# Antibody Fv variants against a Tox-REase-7 domain-containing protein

The target, from Tsukamurella spumae (possibly one domain of the protein): MWLAASDLNPVMHSRSGRAGKTLAQIQRNNAAGLEGANWLARNQYPGAIVDKAKFEIPGLGGRRVDILTQNLTAIEVKTGETAYASVRDQVAKDAILNQGAVQGVRSVEWVFMKSVFTGKGGPDQALINALNAAGIPWKVI

The starting Fv, numbered sequentially along each chain: VH: QVQLQHSGGGLEQPGGSLRISCAASGFTVSEHHMSWVRQAPGKGLQWVSTIYKGGNMTHYADSVRGRFTVSRDTSKNMVYLQMNSLRVEDTALYYCVKQNVYTFFWGQGTLVTVSS VL: DIQMTQSPATLSVSPGETVTLSCRASQSILNVVAWYRHKAGQAPMILVSGFLKRASGAPARFSGSGYGTEFTLTITSLQSEDFAVYYCLQYLLSPYTFGQGTKVEVK

Computed backbone of the complex, before any changes:
């Protein structure tokens, strides 16, 4: 049972709704992800664009990146445990961006952060293999 | 003008070593994925290895992993393939490839022959 | 590894016909596929790449299409120089892999 002011009725405590999950779960996940990207940009990438940079990949549609550095490195930030199956399309699009094929992005990196709520995080082995196959550097912090 | 000039091919015995080279002009090798692809006699093309743009990340075909090493020298704008513990099945015409999703550019290739 | 499977293995056709060659990937590669033509005694020629666009220098009669796992190369009004072997290639994730080829031969 969640003990905050809203945890006795998790659906009713929410500020917004998303189908299939409690509103609290959606809000915690979103806030943790954005907080992670903001923290990383503040601490390691002065002048980076957070959450706003979007690129059109010809024939494939758009890709919004979590961080775009001044050196045009796109950084994907993942919090919690991440399975390759859940991010296959992101890896494929980022493999294309990492080749320098789209103006405004020269390379891609992935950063995995532990969840502020579970203390768990990082890629499964299949995701490690796929990022390496795409030539995408990655780290866990 | 993009150019890839190969050198270093030749005849070796099984178990021997050879380094082949690709000199690039018209572009910077560290700004592209650079690959080695080979074609054995009577066979199709086979990917051998890639050194990824920017850093030193590499990947190898299973048939050459642990025996071949791809590298580059950005000051000379060169890509290398060090081939150790050569086997007869490594006999092929080796191509250096500049690639991204828009272009594939192949040099003329260099022949490596491995026989007793 | 991503396997690329071409069909048919051999296609017997007459000049002037329109032909379609197929390539299937063992997992989604979006549209990061290339096609090349290989004639005996010549270097391979890239026909389609760059998100299924016709490559610079490739004749206008060549076009590629597909997404995900299914891809085609179409040759309209087949010319004499088009009797050759055609290969597909995925270059999304290494190991970059090639199809086994489709031979197009004169009927």
């Amino acid at each position: 049972m969640w003990l905050a002011a809203s945890d006795l009725n998790p659906v009713m405590h929410s500020r917004s709704g998303r189908a299939g999950k409690t509103l609290a779960q959606i809000q915690r996940n979103n806030a943790a992800g954005l907080e992670g990207a903001n923290w990383l940009a503040r601490n390691q990438y002065p002048g980076a664009i957070v959450d706003k940079a979007k690129f059109e990949i010809p024939g494939l549609g758009g890709r919004r990146v979590d961080i775009l550095t001044q050196n045009l490195t796109a950084i994907e930030v993942k919090t919690g445990e991440t399975a390759y199956a859940s991010v296959r399309d992101q890896v494929a699009k980022d493999a294309i961006l990492n080749q320098g094929a789209v103006q405004g992005v020269r390379s891609v990196e992935w950063v995995f952060m532990k969840s502020v709520f579970t203390g768990k995080g990082g890629p499964d082995q299949a995701l490690i293999n796929a990022l390496n196959a795409a030539g995408i550097p990655w780290k866990v912090i | 003008q993009v150019q890839l000039q190969h050198s270093g091919g030749g005849l070796e015995q099984p178990g021997g070593s050879l380094r082949i080279s690709c000199a690039a002009s018209g572009f910077t090798v560290s700004e592209h994925h650079m690959s080695w692809v080979r074609q054995a006699p009577g066979k199709g093309l086979q990917w051998v290895s890639t050194i990824y743009k920017g850093g030193n990340m590499t990947h190898y075909a299973d048939s050459v992993r642990g025996r071949f090493t791809v590298s580059r020298d950005t000051s000379k704008n060169m890509v290398y393939l060090q081939m150790n513990s050569l086997r007869v099945e490594d006999t092929a015409l080796y191509y250096c490839v500049k690639q991204n999703v828009y272009t594939f550019f192949w040099g003329q290739g260099t022949l490596v022959t491995v026989s007793s | 590894d991503i396997q690329m499977t071409q069909s048919p293995a051999t296609l017997s056709v007459s000049p002037g016909e329109t032909v379609t060659l197929s390539c299937r990937a063992s997992q989604s590669i979006l549209n990061v596929v290339a096609w090349y033509r290989h004639k005996a005694g010549q270097a391979p020629m890239i026909l389609v790449s760059g998100f299924l666009k016709r490559a610079s220098g490739a004749p206008a009669r060549f076009s590629g299409s597909g997404y995900g796992t299914e891809f085609t190369l179409t040759i309209t009004s087949l010319q004499s120089e088009d009797f050759a072997v055609y290969y597909c290639l995925q270059y999304l994730l290494s190991p970059y892999t090639f199809g086994q080829g489709t031979k197009v031969e004169v009927k």

All structures and outcomes here are computed predictions, and none is a measurement.

## 1. VH His59

This variant has phenylalanine in place of VH His59, a CDR-H2 residue that grazes target Ala133. By the model, it is far less likely to bind than the starting design, which remains the baseline. No reliable pose emerges, and so faint an original contact does not explain the loss.

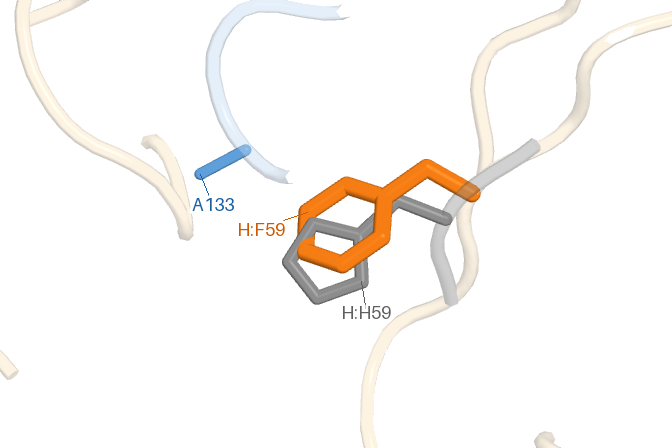
Phenylalanine (orange) in place of VH His59 (gray), overlaid on the earlier pose beside target Ala133 (blue). Each close-up shows one of several predicted models, with close polar atoms joined by dashes; the discussion ignores those that don't recur across predictions.

## 2. VH His33

Lysine goes in place of VH His33, which rests against target Gln99 from CDR-H1. The model finds binding far less likely and cannot place the Fv with confidence. A flexible, charged chain may be a poor substitute for the flat ring.

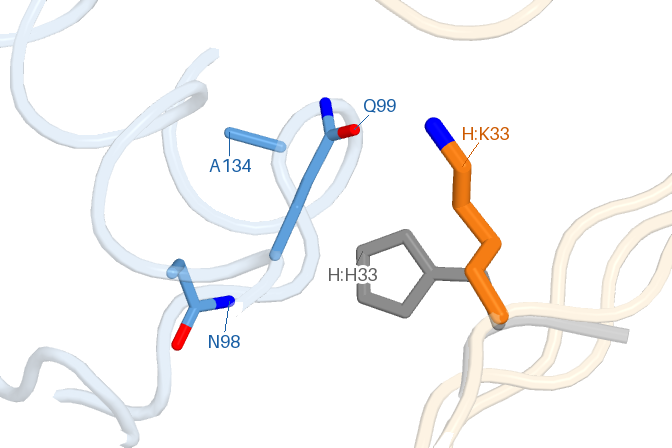
Lysine in place of VH His33, with target Asn98, Gln99 and Ala134.

## 3. VL Leu30

Here tyrosine stands in place of VL Leu30, a CDR-L1 residue touching target Leu60 and Ala92. The variant is more likely to bind, by the model, and becomes the baseline.

Tyrosine keeps both contacts and adds a hydrogen bond to target Asp89, probably because it pairs a nonpolar ring with a polar tip. Nearby, VL Tyr67 gains a hydrogen bond to the target Gly59 backbone, while VL Phe51 loses touch with target Leu60.

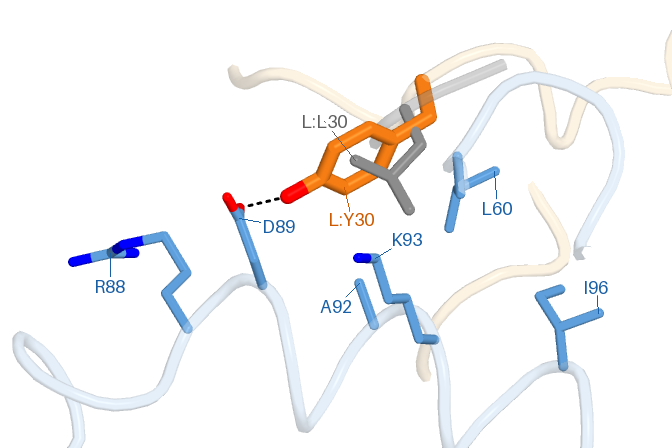
Tyrosine in place of VL Leu30, with target Leu60, Asp89 and Ala92.

## 4. VL Ser94

The substitution is aspartate in place of VL Ser94 in CDR-L3, where both side chain and backbone hydrogen-bond to the target Ala133 backbone. Binding becomes far less likely in the model, with no dependable pose. Aspartate cannot donate a hydrogen bond as serine does, and may repel a backbone carbonyl.

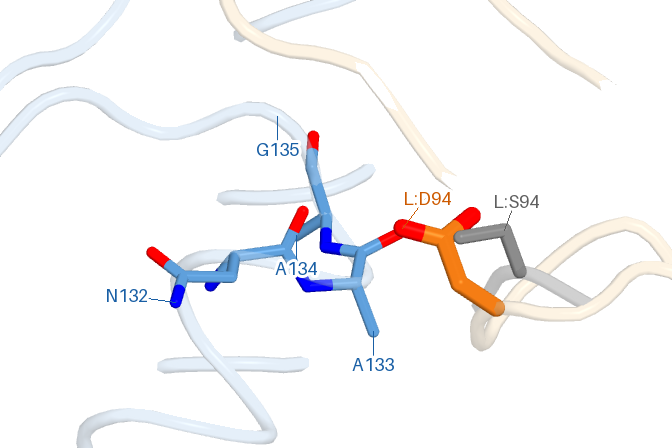
Aspartate in place of VL Ser94, overlaid on the earlier pose near target Ala133 and Ala134.

## 5. VH Tyr102 and VL Leu93

This variant combines glycine in place of VH Tyr102 with lysine in place of VL Leu93. The tyrosine, in CDR-H3, contacts target Ala101 and hydrogen-bonds to its backbone; the leucine, in CDR-L3, covers target Ala133 and Ala134.

By the model, the pair is far less likely to bind, and its pose is uncertain. Removing the ring or putting charge against the alanines could each be responsible.

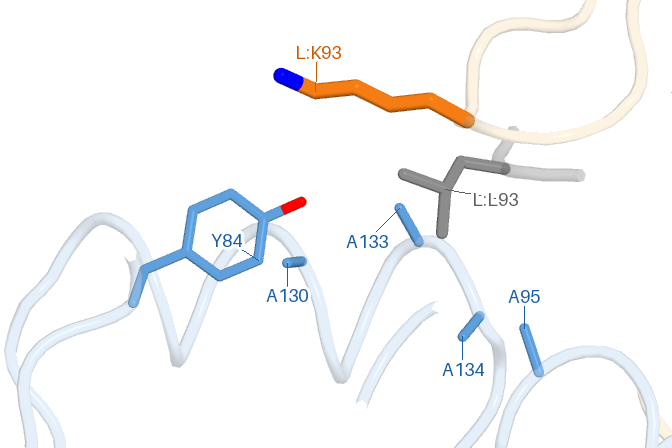
Lysine in place of VL Leu93, overlaid on the earlier pose near target Ala133 and Ala134.

## 6. VL Tyr91 and Leu93

CDR-L3 takes aspartate in place of VL Tyr91, whose backbone hydrogen-bonds to target Gln99, and glutamine in place of VL Leu93, which lies on target Ala133 and Ala134. The model rates this variant far less likely to bind and settles on no pose. Both substitutions remove hydrophobic surface, a plausible cause, but their effects cannot be separated.

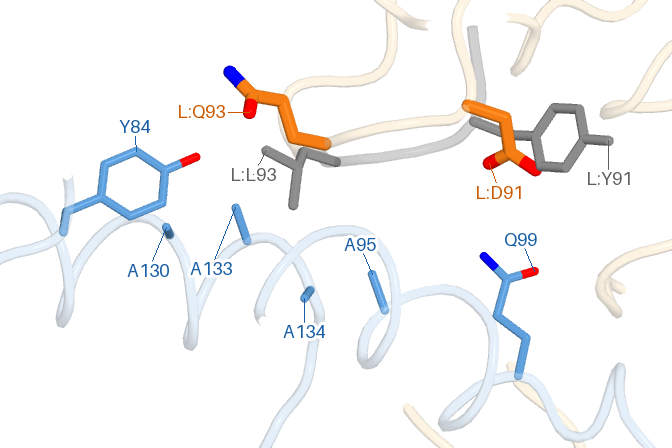
Aspartate and glutamine in place of VL Tyr91 and Leu93, overlaid on the earlier pose near target Gln99, Ala133 and Ala134.

## 7. VL Tyr30

Arginine goes in place of VL Tyr30, which touches target Leu60 and Ala92 and hydrogen-bonds to Asp89. The result is far less likely to bind, by the model. Arginine keeps the Leu60 contact and forms a salt bridge with Asp89, but loses Ala92. Pairing charges apparently does not make up for the ring's fit.

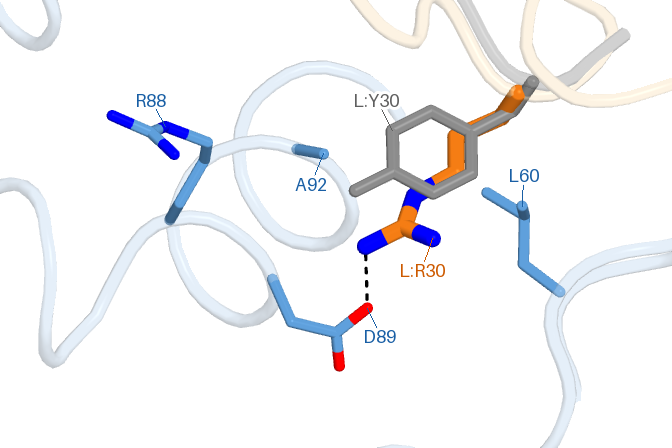
Arginine in place of VL Tyr30, with target Leu60, Asp89 and Ala92.

## 8. VL Leu92

This variant has tyrosine in place of VL Leu92, a CDR-L3 residue lying against Ala92 and Ile96 on a target helix. The model makes binding far less likely and gives no trustworthy pose. The rigid ring may be too large for the space.

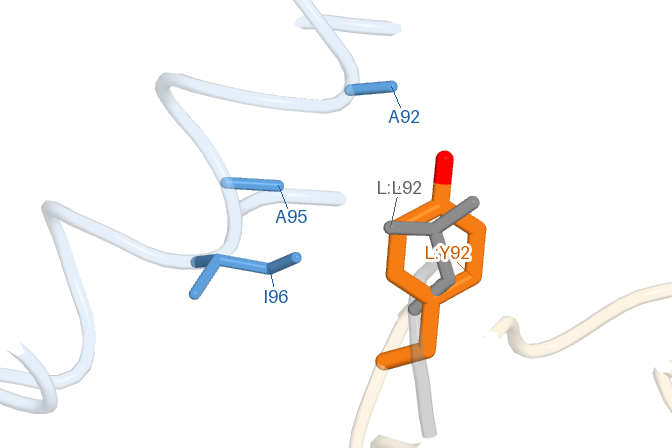
Tyrosine in place of VL Leu92, with target Ala92, Ala95 and Ile96.

## 9. VL Tyr30

Serine stands in place of VL Tyr30, the contact for target Leu60, Asp89 and Ala92. By the model, this Fv is far less likely to bind. Of the three contacts only Leu60 survives, suggesting that serine's hydroxyl cannot reach far enough. New contacts from VH Tyr52 to target Ala133 and VL Tyr67 to target Leu60 do not compensate.

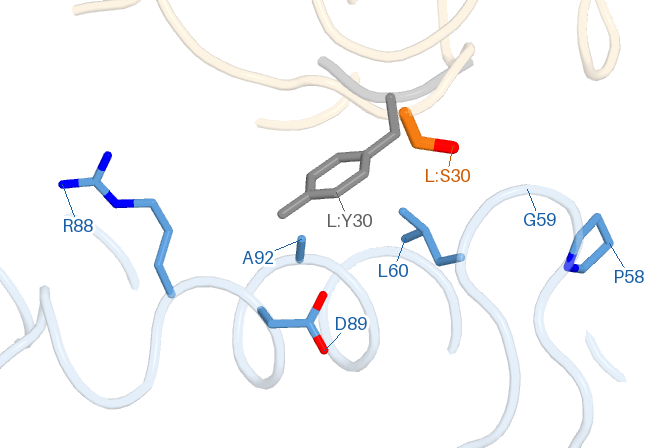
Serine in place of VL Tyr30, with target Leu60, Asp89 and Ala92.

## 10. VL Leu92

Alanine goes in place of VL Leu92, which touches target Ala92 and Ile96. Modelled binding is far less likely, and the pose is unresolved. Together with the tyrosine result, this suggests a site that needs a nonpolar side chain of about leucine's size.

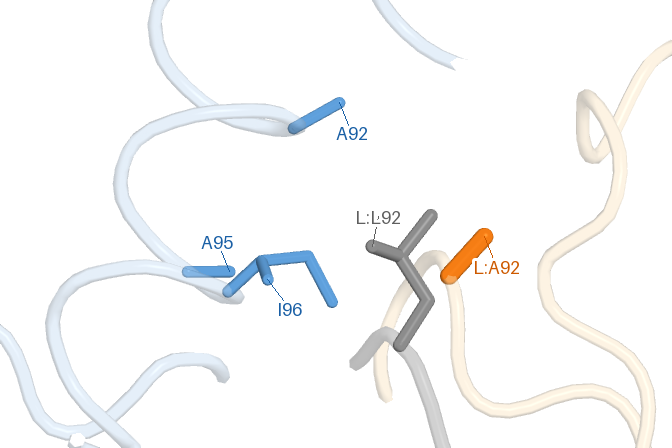
Alanine in place of VL Leu92, with target Ala92, Ala95 and Ile96.

## 11. VL Asn31

The substitution is threonine in place of VL Asn31, which brushes target Pro58, Gly59 and Leu60 from CDR-L1. The variant is about as likely to bind, by the model, and the baseline keeps asparagine.

Threonine only skims Gly59 and Leu60, so the position seems peripheral. VH Lys53 gains a hydrogen bond to the target Asn98 backbone and VL Phe51 regains target Leu60, while VL Tyr67 loses its bond to target Gly59.

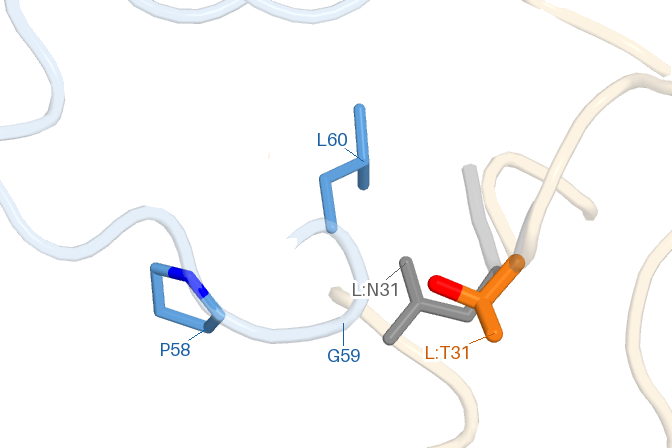
Threonine in place of VL Asn31, with target Pro58, Gly59 and Leu60.

## 12. VL Tyr30 and Phe51

This variant pairs histidine in place of VL Tyr30 with arginine in place of VL Phe51. The tyrosine contacts target Leu60, Asp89 and Ala92; the phenylalanine, in CDR-L2, contacts target Pro58 and Ile96.

The model judges it less likely to bind. Histidine retains only Leu60 and arginine only Pro58. Both let go of the target helix, so either may account for the decline.

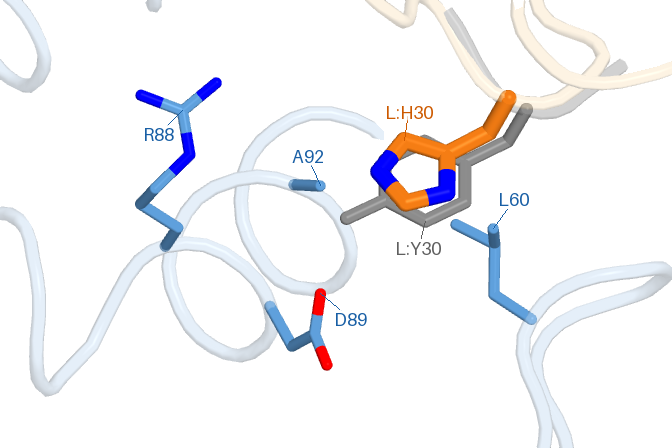
Histidine in place of VL Tyr30, with target Leu60, Asp89 and Ala92.

## 13. VH Gly54

Phenylalanine goes in place of VH Gly54, a CDR-H2 residue with no lasting target contact. By the model, the variant is far more likely to bind, and it becomes the baseline.

The ring settles against target Arg106 and Ser107, probably covering surface that glycine leaves unused. VH Lys53 also gains packing and a hydrogen bond at target Asn98, and VH Val101 a backbone-to-backbone bond with target Gln99.

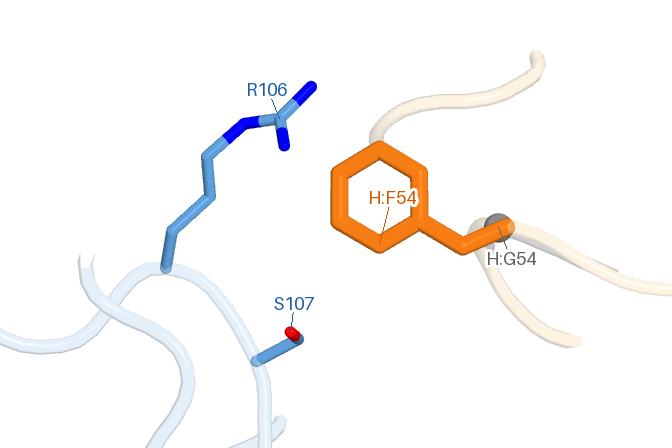
Phenylalanine in place of VH Gly54, with target Arg106 and Ser107.

## 14. VH Tyr102 and VL Phe51

This variant has phenylalanine in place of VH Tyr102, which touches and hydrogen-bonds to target Ala101, and tyrosine in place of VL Phe51, which now contacts target Ile57, Pro58, Leu60, Ile96 and Ala101. Binding is less likely, by the model.

VH Phe102 still touches Ala101 but loses the hydrogen bond, and VL Tyr51 keeps only Pro58 and Ile96. Removing a useful hydroxyl or adding one to a nonpolar patch could each explain the result.

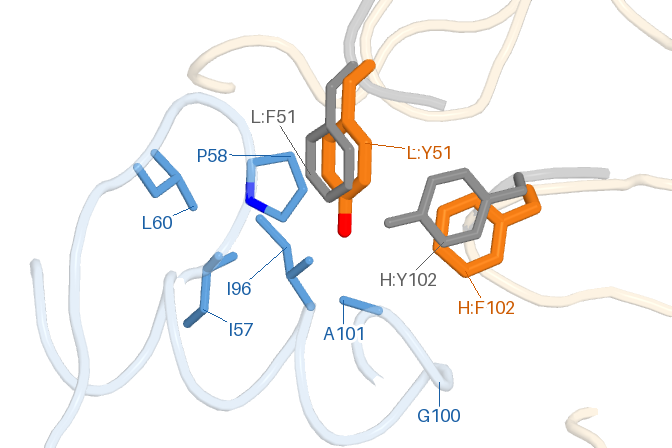
Phenylalanine in place of VH Tyr102 and tyrosine in place of VL Phe51, with target Pro58, Ile96 and Ala101.

## 15. VL Tyr30

Leucine returns in place of VL Tyr30, which spans target Leu60, Asp89 and Ala92. The model finds this reversion far less likely to bind. Leucine holds Leu60 and Ala92 but cannot hydrogen-bond to Asp89, suggesting that packing alone falls short. The contacts from VL Phe51 to target Leu60 and VL Tyr67 to target Gly59 also disappear.

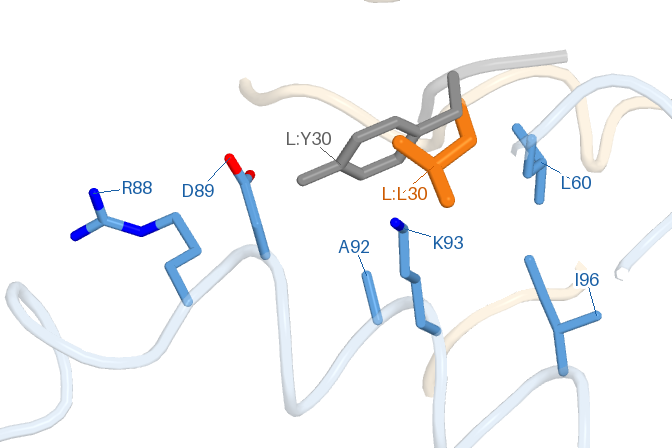
Leucine in place of VL Tyr30, with target Leu60, Asp89 and Ala92.

## 16. VH Tyr52 and Val101

Phenylalanine goes in place of both VH Tyr52 and VH Val101. The CDR-H2 tyrosine lies on target Ala134 and Gly135 and hydrogen-bonds to the Ala133 backbone. The CDR-H3 valine touches target Ala101 and shares a backbone hydrogen bond with target Gln99.

The variant is more likely to bind, by the model, and becomes the baseline. VH Phe52 keeps its packing but loses the hydrogen bond, while VH Phe101 keeps valine's contacts and adds packing on target Ile96 and Gln99. VL Ser94 gains packing on target Ala133, and VH Lys53, VL Phe51 and VL Leu92 each shed some. The fuller fit of VH Phe101 may help, but neither substitution is tested alone.

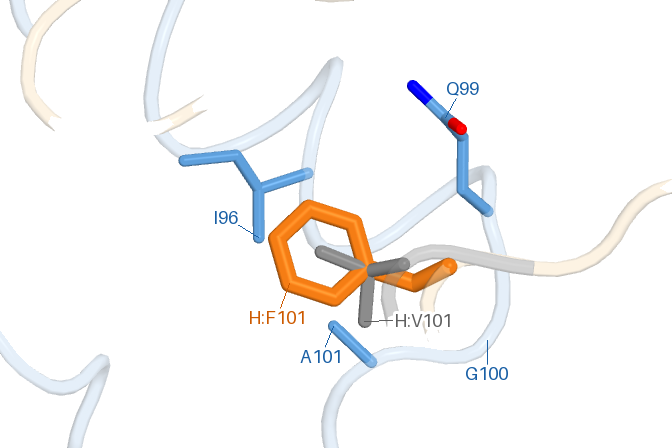
Phenylalanine in place of VH Val101, with target Ile96, Gln99 and Ala101.

## The best design

The best design carries VH Phe52, Phe54 and Phe101 and VL Tyr30. By the model, it is far more likely to bind than the start, and its predicted interface is confident.

Its sequence: VH: QVQLQHSGGGLEQPGGSLRISCAASGFTVSEHHMSWVRQAPGKGLQWVSTIFKFGNMTHYADSVRGRFTVSRDTSKNMVYLQMNSLRVEDTALYYCVKQNFYTFFWGQGTLVTVSS VL: DIQMTQSPATLSVSPGETVTLSCRASQSIYNVVAWYRHKAGQAPMILVSGFLKRASGAPARFSGSGYGTEFTLTITSLQSEDFAVYYCLQYLLSPYTFGQGTKVEVK

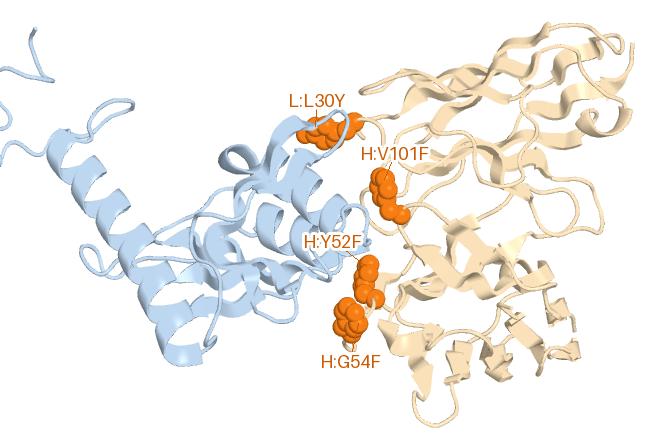
The final complex, with the target pale blue, the Fv pale orange and the side chains that differ from the start as orange spheres.

## What the target wants

The predictions favor aromatic packing supported by well-placed hydrogen bonds. The clearest preferences are phenylalanine at VH 54, against target Arg106 and Ser107, and tyrosine at VL 30, whose ring covers target Leu60 and Ala92 while its hydroxyl reaches Asp89. Phenylalanines at VH 52 and 101 are favored as a pair.

They also favor keeping leucine at VL 92 against target Ala92, serine at VL 94 for the target Ala133 backbone, and histidine at VH 33 and 59. Support for VL Phe51, Tyr91 and Leu93 and VH Tyr102 is less direct, since each changes only in combination. VL 31 tolerates threonine.

The predictions argue against arginine, serine or leucine at VL 30, a much larger or smaller residue at VL 92, and new charge at VH 33 or VL 94, even though a charged residue can find a partner, as arginine at VL 30 does.